# Side-chain replacements in a minibinder against a HicA toxin

The target was a HicA family addiction module toxin from Actinomycetes.

Target sequence: MKAREIGRRIERLGGQMVRQRGSHRLYRATGDGLMAQTVVPQHSGDVPRGTQRSIERDLEPIFGKDWLS

Starting minibinder: DMSKKEVEAIVEKAVKELLAGAGSDDKVAKLRRGAGSIISGFNNSEAKYAYAALKKEHKKVKDPAVKQSVNALIDLADVLIDD

Backbone model:
């Protein structure tokens, strides 16, 4: 997936972009008194699959399992 | 405010915990989220100290999953620094 596609899905699920510095964009999500966050790299190519898994696992407490798949 | 040494100790402890959890994706993910939560509370100076300390730890880490998690924490510290 591209960074833009990942960001759109995060936002559709109720997460928010809270800060960007250079090629790093920070997203946060909250629910049921919990907070989770992840950094999505903003390069033109596909986000590496290992990085996509880390993003998926970072927001799992809010979005549940396999929300990026 | 935390000193440079206090931030370095937090980073070293977080990386040590990640290394101890190596081989369990669930443990590494949980420990990464916990370290990220701590770093998100840092002010600008503390985030700069964390960035430098995480870069040093990254060079030492050999486990691929832990190295990836340290890199994610570097990116978090970097995004929190004010320009």
């Amino acid at each position: 997936m591209k960074a833009r596609e990942i960001g759109r899905r995060i936002e559709r699920l109720g997460g928010q972009m809270v800060r960007q510095r250079g090629s790093h964009r920070l997203y946060r999500a909250t629910g049921d008194g919990l907070m989770a966050q992840t950094v999505v790299p903003q390069h033109s190519g596909d986000v590496p699959r290992g990085t996509q898994r880390s993003i998926e696992r970072d927001l799992e407490p809010i979005f549940g399992k396999d929300w990026l798949s | 405010d935390m000193s440079k040494k206090e931030v370095e100790a937090i980073v070293e402890k977080a990386v040590k915990e990640l290394l101890a959890g190596a081989g369990s994706d669930d443990k590494v993910a949980k420990l990464r989220r916990g370290a990220g939560s701590i770093i998100s509370g840092f002010n600008n100076s503390e985030a700069k100290y964390a960035y430098a300390a995480l870069k040093k730890e990254h060079k030492k880490v050999k486990d691929p999953a832990v190295k990836q998690s340290v890199n994610a924490l570097i990116d978090l510290a970097d995004v929190l620094i004010d320009d």

All structures and binding effects described here were predicted by computation, and none was measured.

## Helix 2 and the target's arginines

The first variant carried D25L in binder helix 2, where aspartate had formed a salt bridge with target R53. It ranked about level with the starting design, which remained the incumbent, or best design so far. Leucine gave up the bridge and rested against target R57, while binder D26 came close to the like charge of target E60. The new packing may have roughly offset these electrostatic costs.

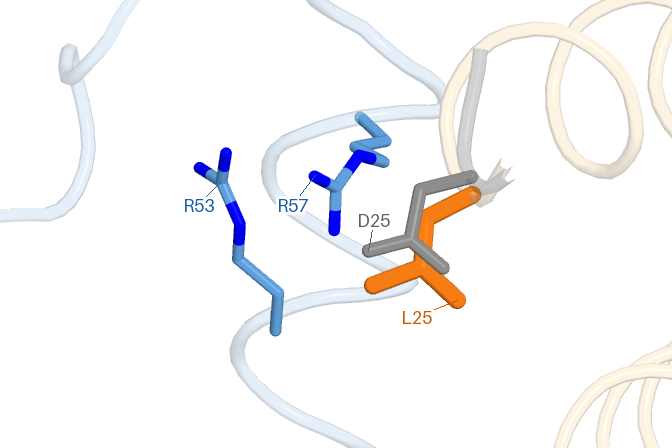
D25L is shown with target R53 and R57, the old side chain in gray, the new one in orange and target residues in blue. Only one of the repeated predictions is pictured each time, with dashes for its possible hydrogen bonds; some don't hold up in repeat predictions, and the text doesn't count them.

D25E replaced the same partner of target R53 with a longer acid. This variant was predicted to bind far more tightly and became the incumbent. Glutamate kept the bridge to R53 and also paired with and lay against target R57. Its extra methylene probably let the charge reach both arginines, a helical turn apart, as neither aspartate nor leucine could.

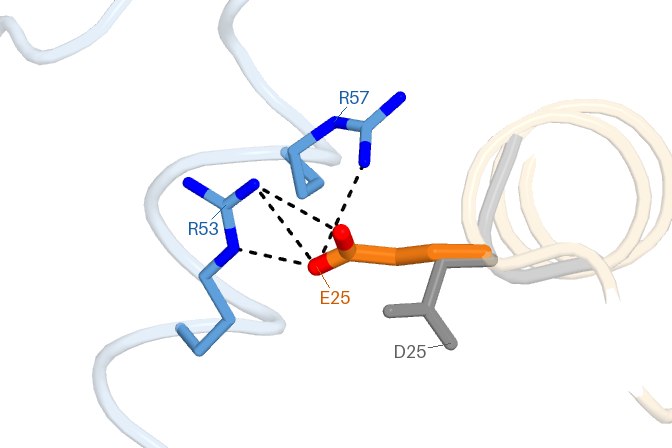
D25E is shown with target R53 and R57.

Farther along helix 2, S40G removed a hydroxyl that had hydrogen-bonded to target Q37. Predicted affinity was higher, and the replacement was carried forward. The glycine backbone made a hydrogen bond to target R28, suggesting that the absence of a side chain let this arginine approach the main chain.

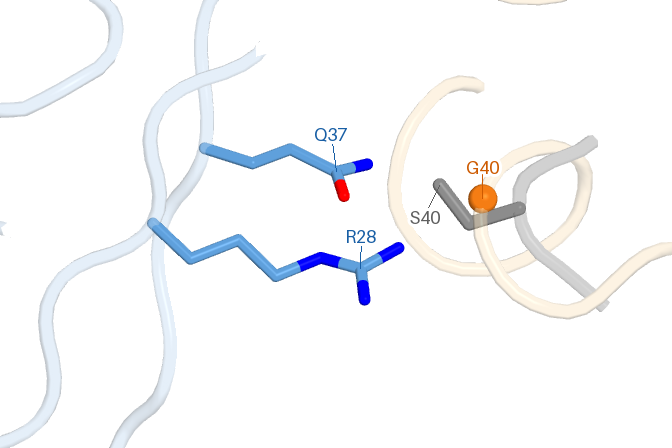
S40G is shown with target R28 and Q37.

## Helix 4 and the target's strands

In binder helix 4, D75M replaced an aspartate that had hydrogen-bonded to target H24 and packed against both H24 and V39. The replacement was predicted to stabilize the complex and joined the incumbent. Methionine kept that packing and extended it to target P41, although the hydrogen bond disappeared, as did a backbone hydrogen bond between binder I81 and target R21. A long, flexible, nonpolar side chain apparently suited this largely hydrophobic patch better than a charge.

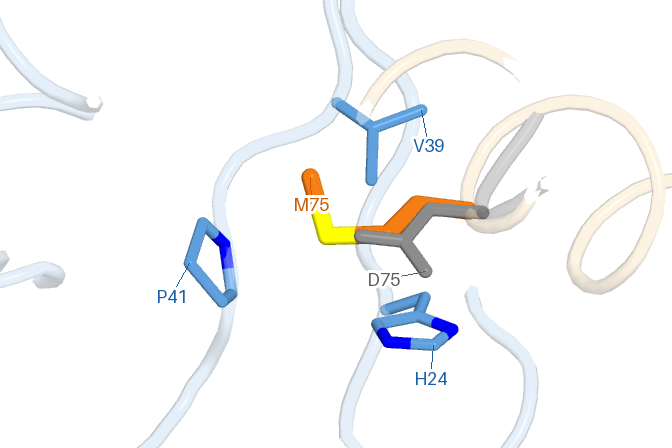
D75M is shown with target H24, V39 and P41.

M75T then put a short, branched residue where methionine had spanned target H24, V39 and P41. The variant ranked far lower, so methionine stayed. Threonine touched H24 and V39 but not P41, and binder D78 no longer packed against H24, though binder I81 recovered its backbone bond to target R21. Since aspartate had also fallen short of P41, nonpolar reach was probably what mattered here.

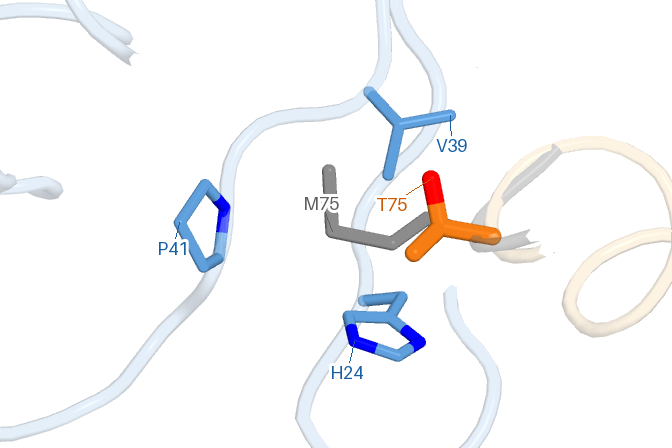
M75T is shown with target H24, V39 and P41.

Next door, L76F enlarged a leucine that had sat against target L26 and V39. This variant was predicted to bind more weakly and was set aside. Phenylalanine kept those neighbors and added target Q37, but binder G40 lost its bond to target R28, and binder D82 its salt bridge to target R19. Fitting the ring may have shifted the binder at the expense of polar contacts elsewhere.

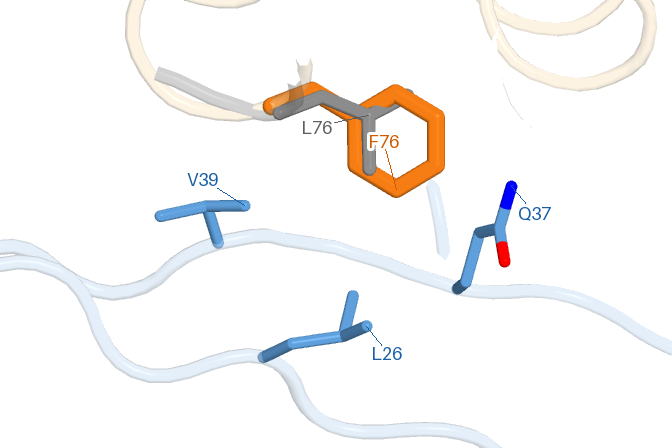
L76F is shown with target L26, Q37 and V39.

## Along the target's helix

Q68L, in binder helix 4, replaced a glutamine that had lain against target G50 and hydrogen-bonded to its backbone and to target S54. Predicted affinity was about the same, and the incumbent stood. Leucine retained only the packing on G50. The lost hydrogen bonds may have been worth little overall, as is common when water can satisfy the same groups.

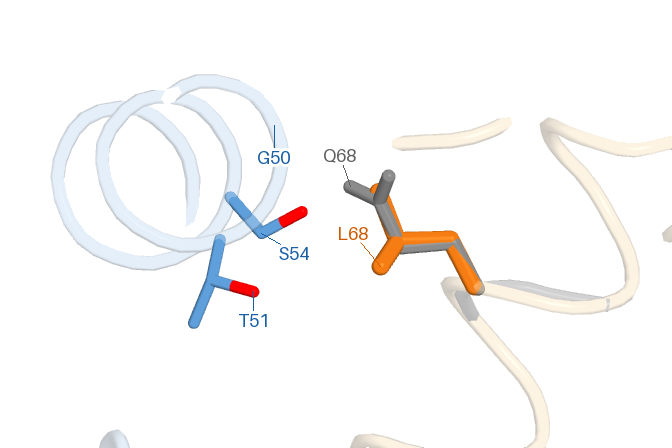
Q68L is shown with target G50, T51 and S54.

In helix 2, R33Y replaced an arginine that had touched target D58 and P61 and hydrogen-bonded to the backbone of target R57, close to that residue's positive charge. The variant was comparable by the score and was not kept. Tyrosine bonded instead to the backbone of target M35 and contacted M35, A36 and P61, while binder R32 lost its bond to the backbone of target S54. New contacts and relief from repulsion plausibly balanced the losses.

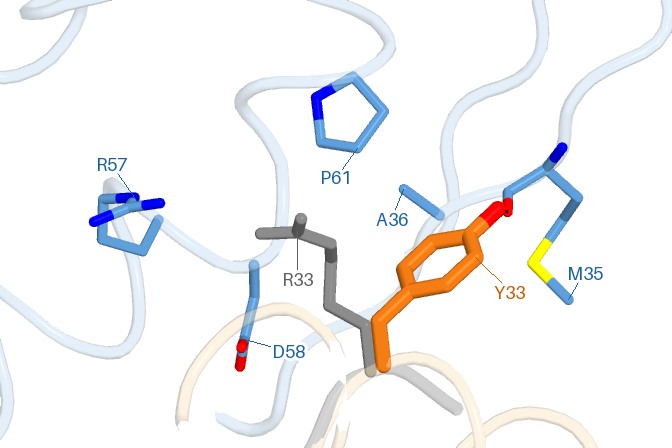
R33Y is shown with target M35, A36, R57, D58 and P61.

## Around target R21 and Q37

D78K reversed the charge of a helix 4 aspartate that had made a salt bridge and a backbone hydrogen bond with target R21, while touching and hydrogen-bonding to target H24. It was predicted to destabilize the complex and was dropped. Lysine only grazed those residues, and R21 also lost its packing with binder I81 and its bridge to binder D83. A positive charge likely displaced the arginine from this acidic part of the binder.

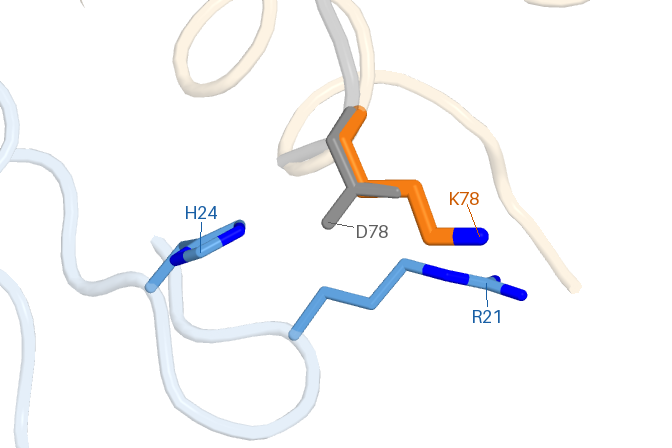
D78K is shown with target R21 and H24.

G36S added a small side chain to a helix 2 glycine whose backbone had hydrogen-bonded to target Q37. The ranking hardly moved, and glycine stayed. Serine made the same backbone bond and nothing more, so its hydroxyl seemed neither to help nor to obstruct.

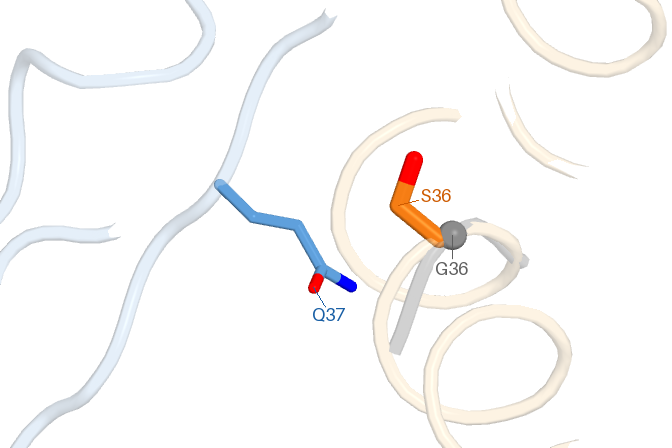
G36S is shown with target Q37.

In the binder's C-terminal loop, D83Q neutralized a side chain that had paired with target R21. The variant was predicted to bind about as tightly as the incumbent, which was retained. Glutamine merely brushed target R19, but binder D82 moved its salt bridge from R19 to R21 and gained a backbone hydrogen bond to R19. The neighboring acid apparently covered for the missing one.

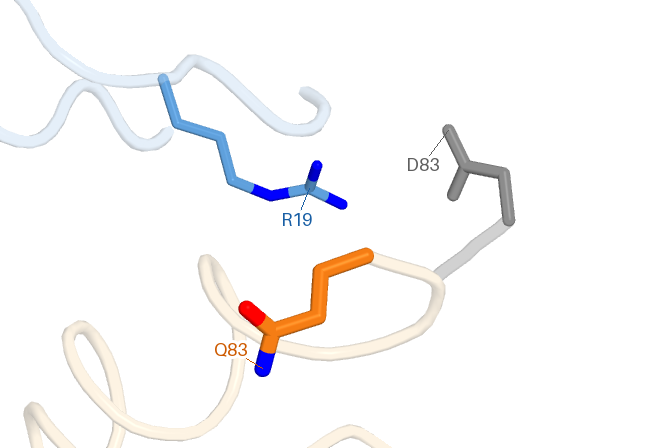
D83Q is shown with target R19, with the old binder laid onto the new pose.

L76Y placed a hydroxyl-bearing ring at the helix 4 site where leucine had contacted target L26 and V39. The variant was far inferior by the score and was discarded. Tyrosine touched target L26 and Q37 but lost V39. Although binder M75 gained contact with target R21, binder E25 lost its bridge to target R57, and binder R32 came away from target S54. As with phenylalanine, extra bulk seemed to disturb distant contacts, and the hydroxyl may have worsened the fit.

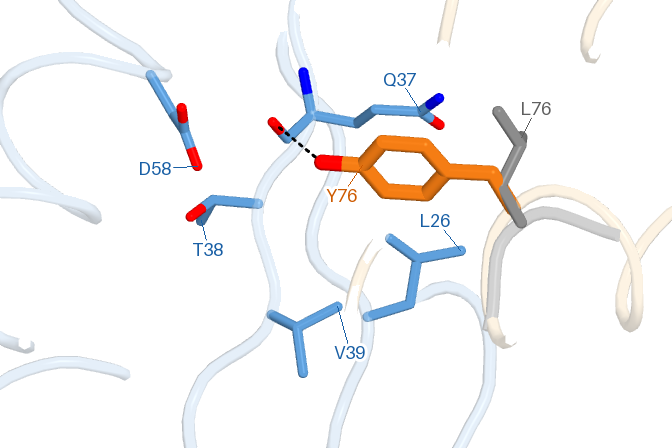
L76Y is shown with target L26, Q37, T38, V39 and D58, with the old binder laid onto the new pose.

G36M introduced a long side chain where helix 2 had offered only a backbone bond to target Q37. Predicted affinity was essentially unchanged, and the incumbent remained. Methionine preserved the bond and packed against target Q37 and D58. There was evidently room, but nonpolar contact with these polar residues probably earned little.

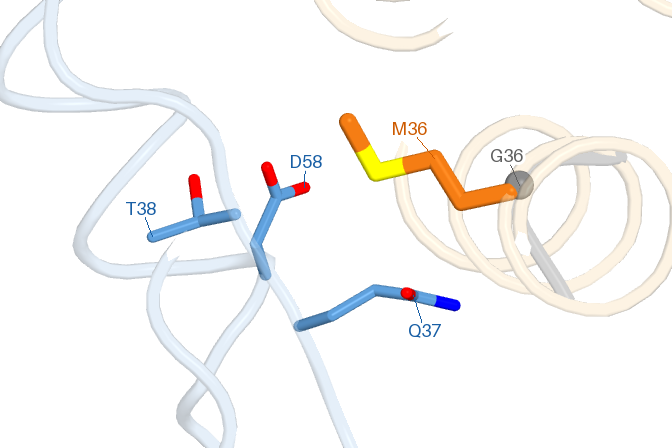
G36M is shown with target Q37, T38 and D58.

## Charged partners of helix 2 and the binder's tail

G40E placed an acid at the helix 2 glycine whose backbone had bonded to target R28. The variant ranked lower, and glycine was kept. Glutamate traded that bond for a salt bridge with R28 and touched target Q37, while binder I81 gained a backbone bond to target R21. These contacts did not explain the decline, although serine's result also suggested that a side chain here carried a cost.

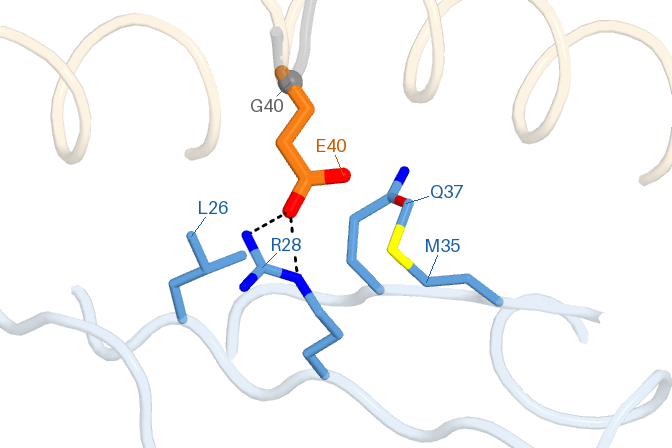
G40E is shown with target L26, R28, M35 and Q37.

I81L changed the branching of a loop residue that had leaned on target R21 and made a backbone hydrogen bond to target R19. It was predicted to leave the complex about as stable and was not adopted. Leucine reproduced both interactions, so the difference in shape seemed unimportant.

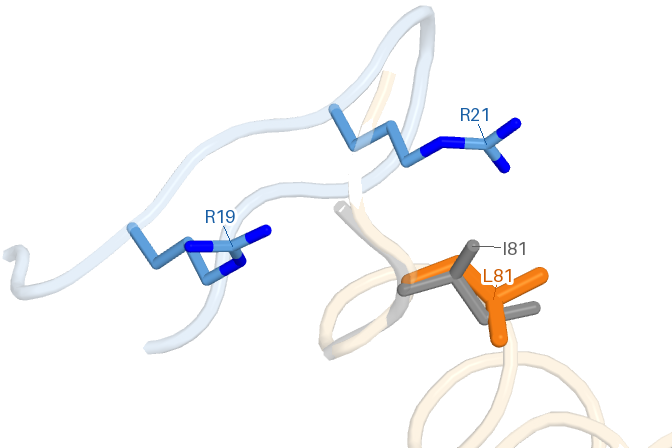
I81L is shown with target R19 and R21.

R32Y replaced a helix 2 arginine that had formed a salt bridge with target D58, packed against target S54 and hydrogen-bonded to the S54 backbone. Predicted affinity was far lower, and arginine stayed. Tyrosine touched and hydrogen-bonded to D58 but lost S54, and binder M75 slipped off target P41. Binder R33 was no longer near the like charge of target R57, but that relief apparently could not repay the loss of R32's charge pairing and reach.

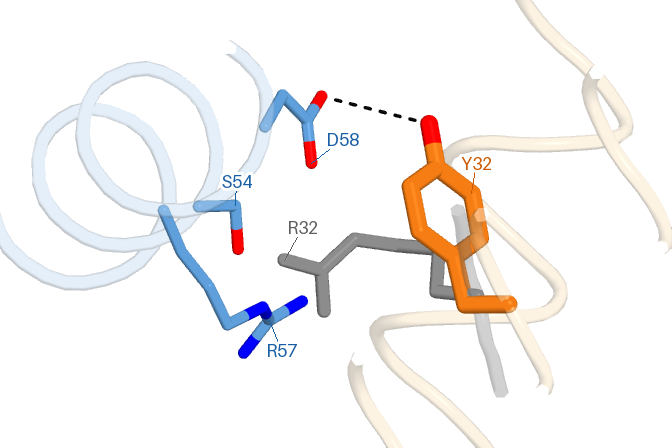
R32Y is shown with target S54, R57 and D58.

## The interface as a whole

The best design overall carried D25E/S40G/D75M. It was predicted to bind far more tightly than the starting design, and its interface was modelled with confidence.

Final minibinder: DMSKKEVEAIVEKAVKELLAGAGSEDKVAKLRRGAGSIIGGFNNSEAKYAYAALKKEHKKVKDPAVKQSVNALIMLADVLIDD

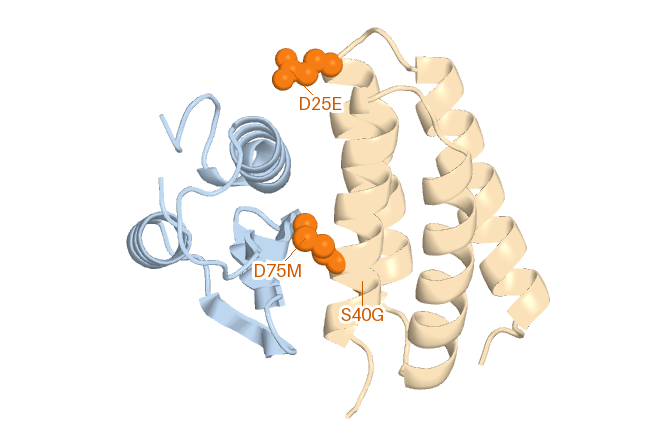
The whole final complex is shown with the target in pale blue, the binder in pale orange and the side chains that differ from the start as orange spheres.

Against the target's helix, the predictions favored complementary charges with enough reach: glutamate at binder position 25 for target R53 and R57, and arginine at binder position 32 for target D58 and S54. Against the strands, they favored a long nonpolar side chain at binder position 75 spanning target H24, V39 and P41, leucine at 76 on target L26 and V39, an acid at 78 beside target R21, and glycine at 40 beside target R28.

Binder positions 33, 36, 68, 81 and 83 tolerated the replacements tried without clear gain. Binder D26, A29, V79 and D82 also made contacts but were never varied, so their importance was untested. The changes to avoid in the binder, according to the predictions, were aromatic rings at 76, tyrosine at 32, a short polar residue at 75, a positive charge at 78, and serine or glutamate in place of glycine at 40.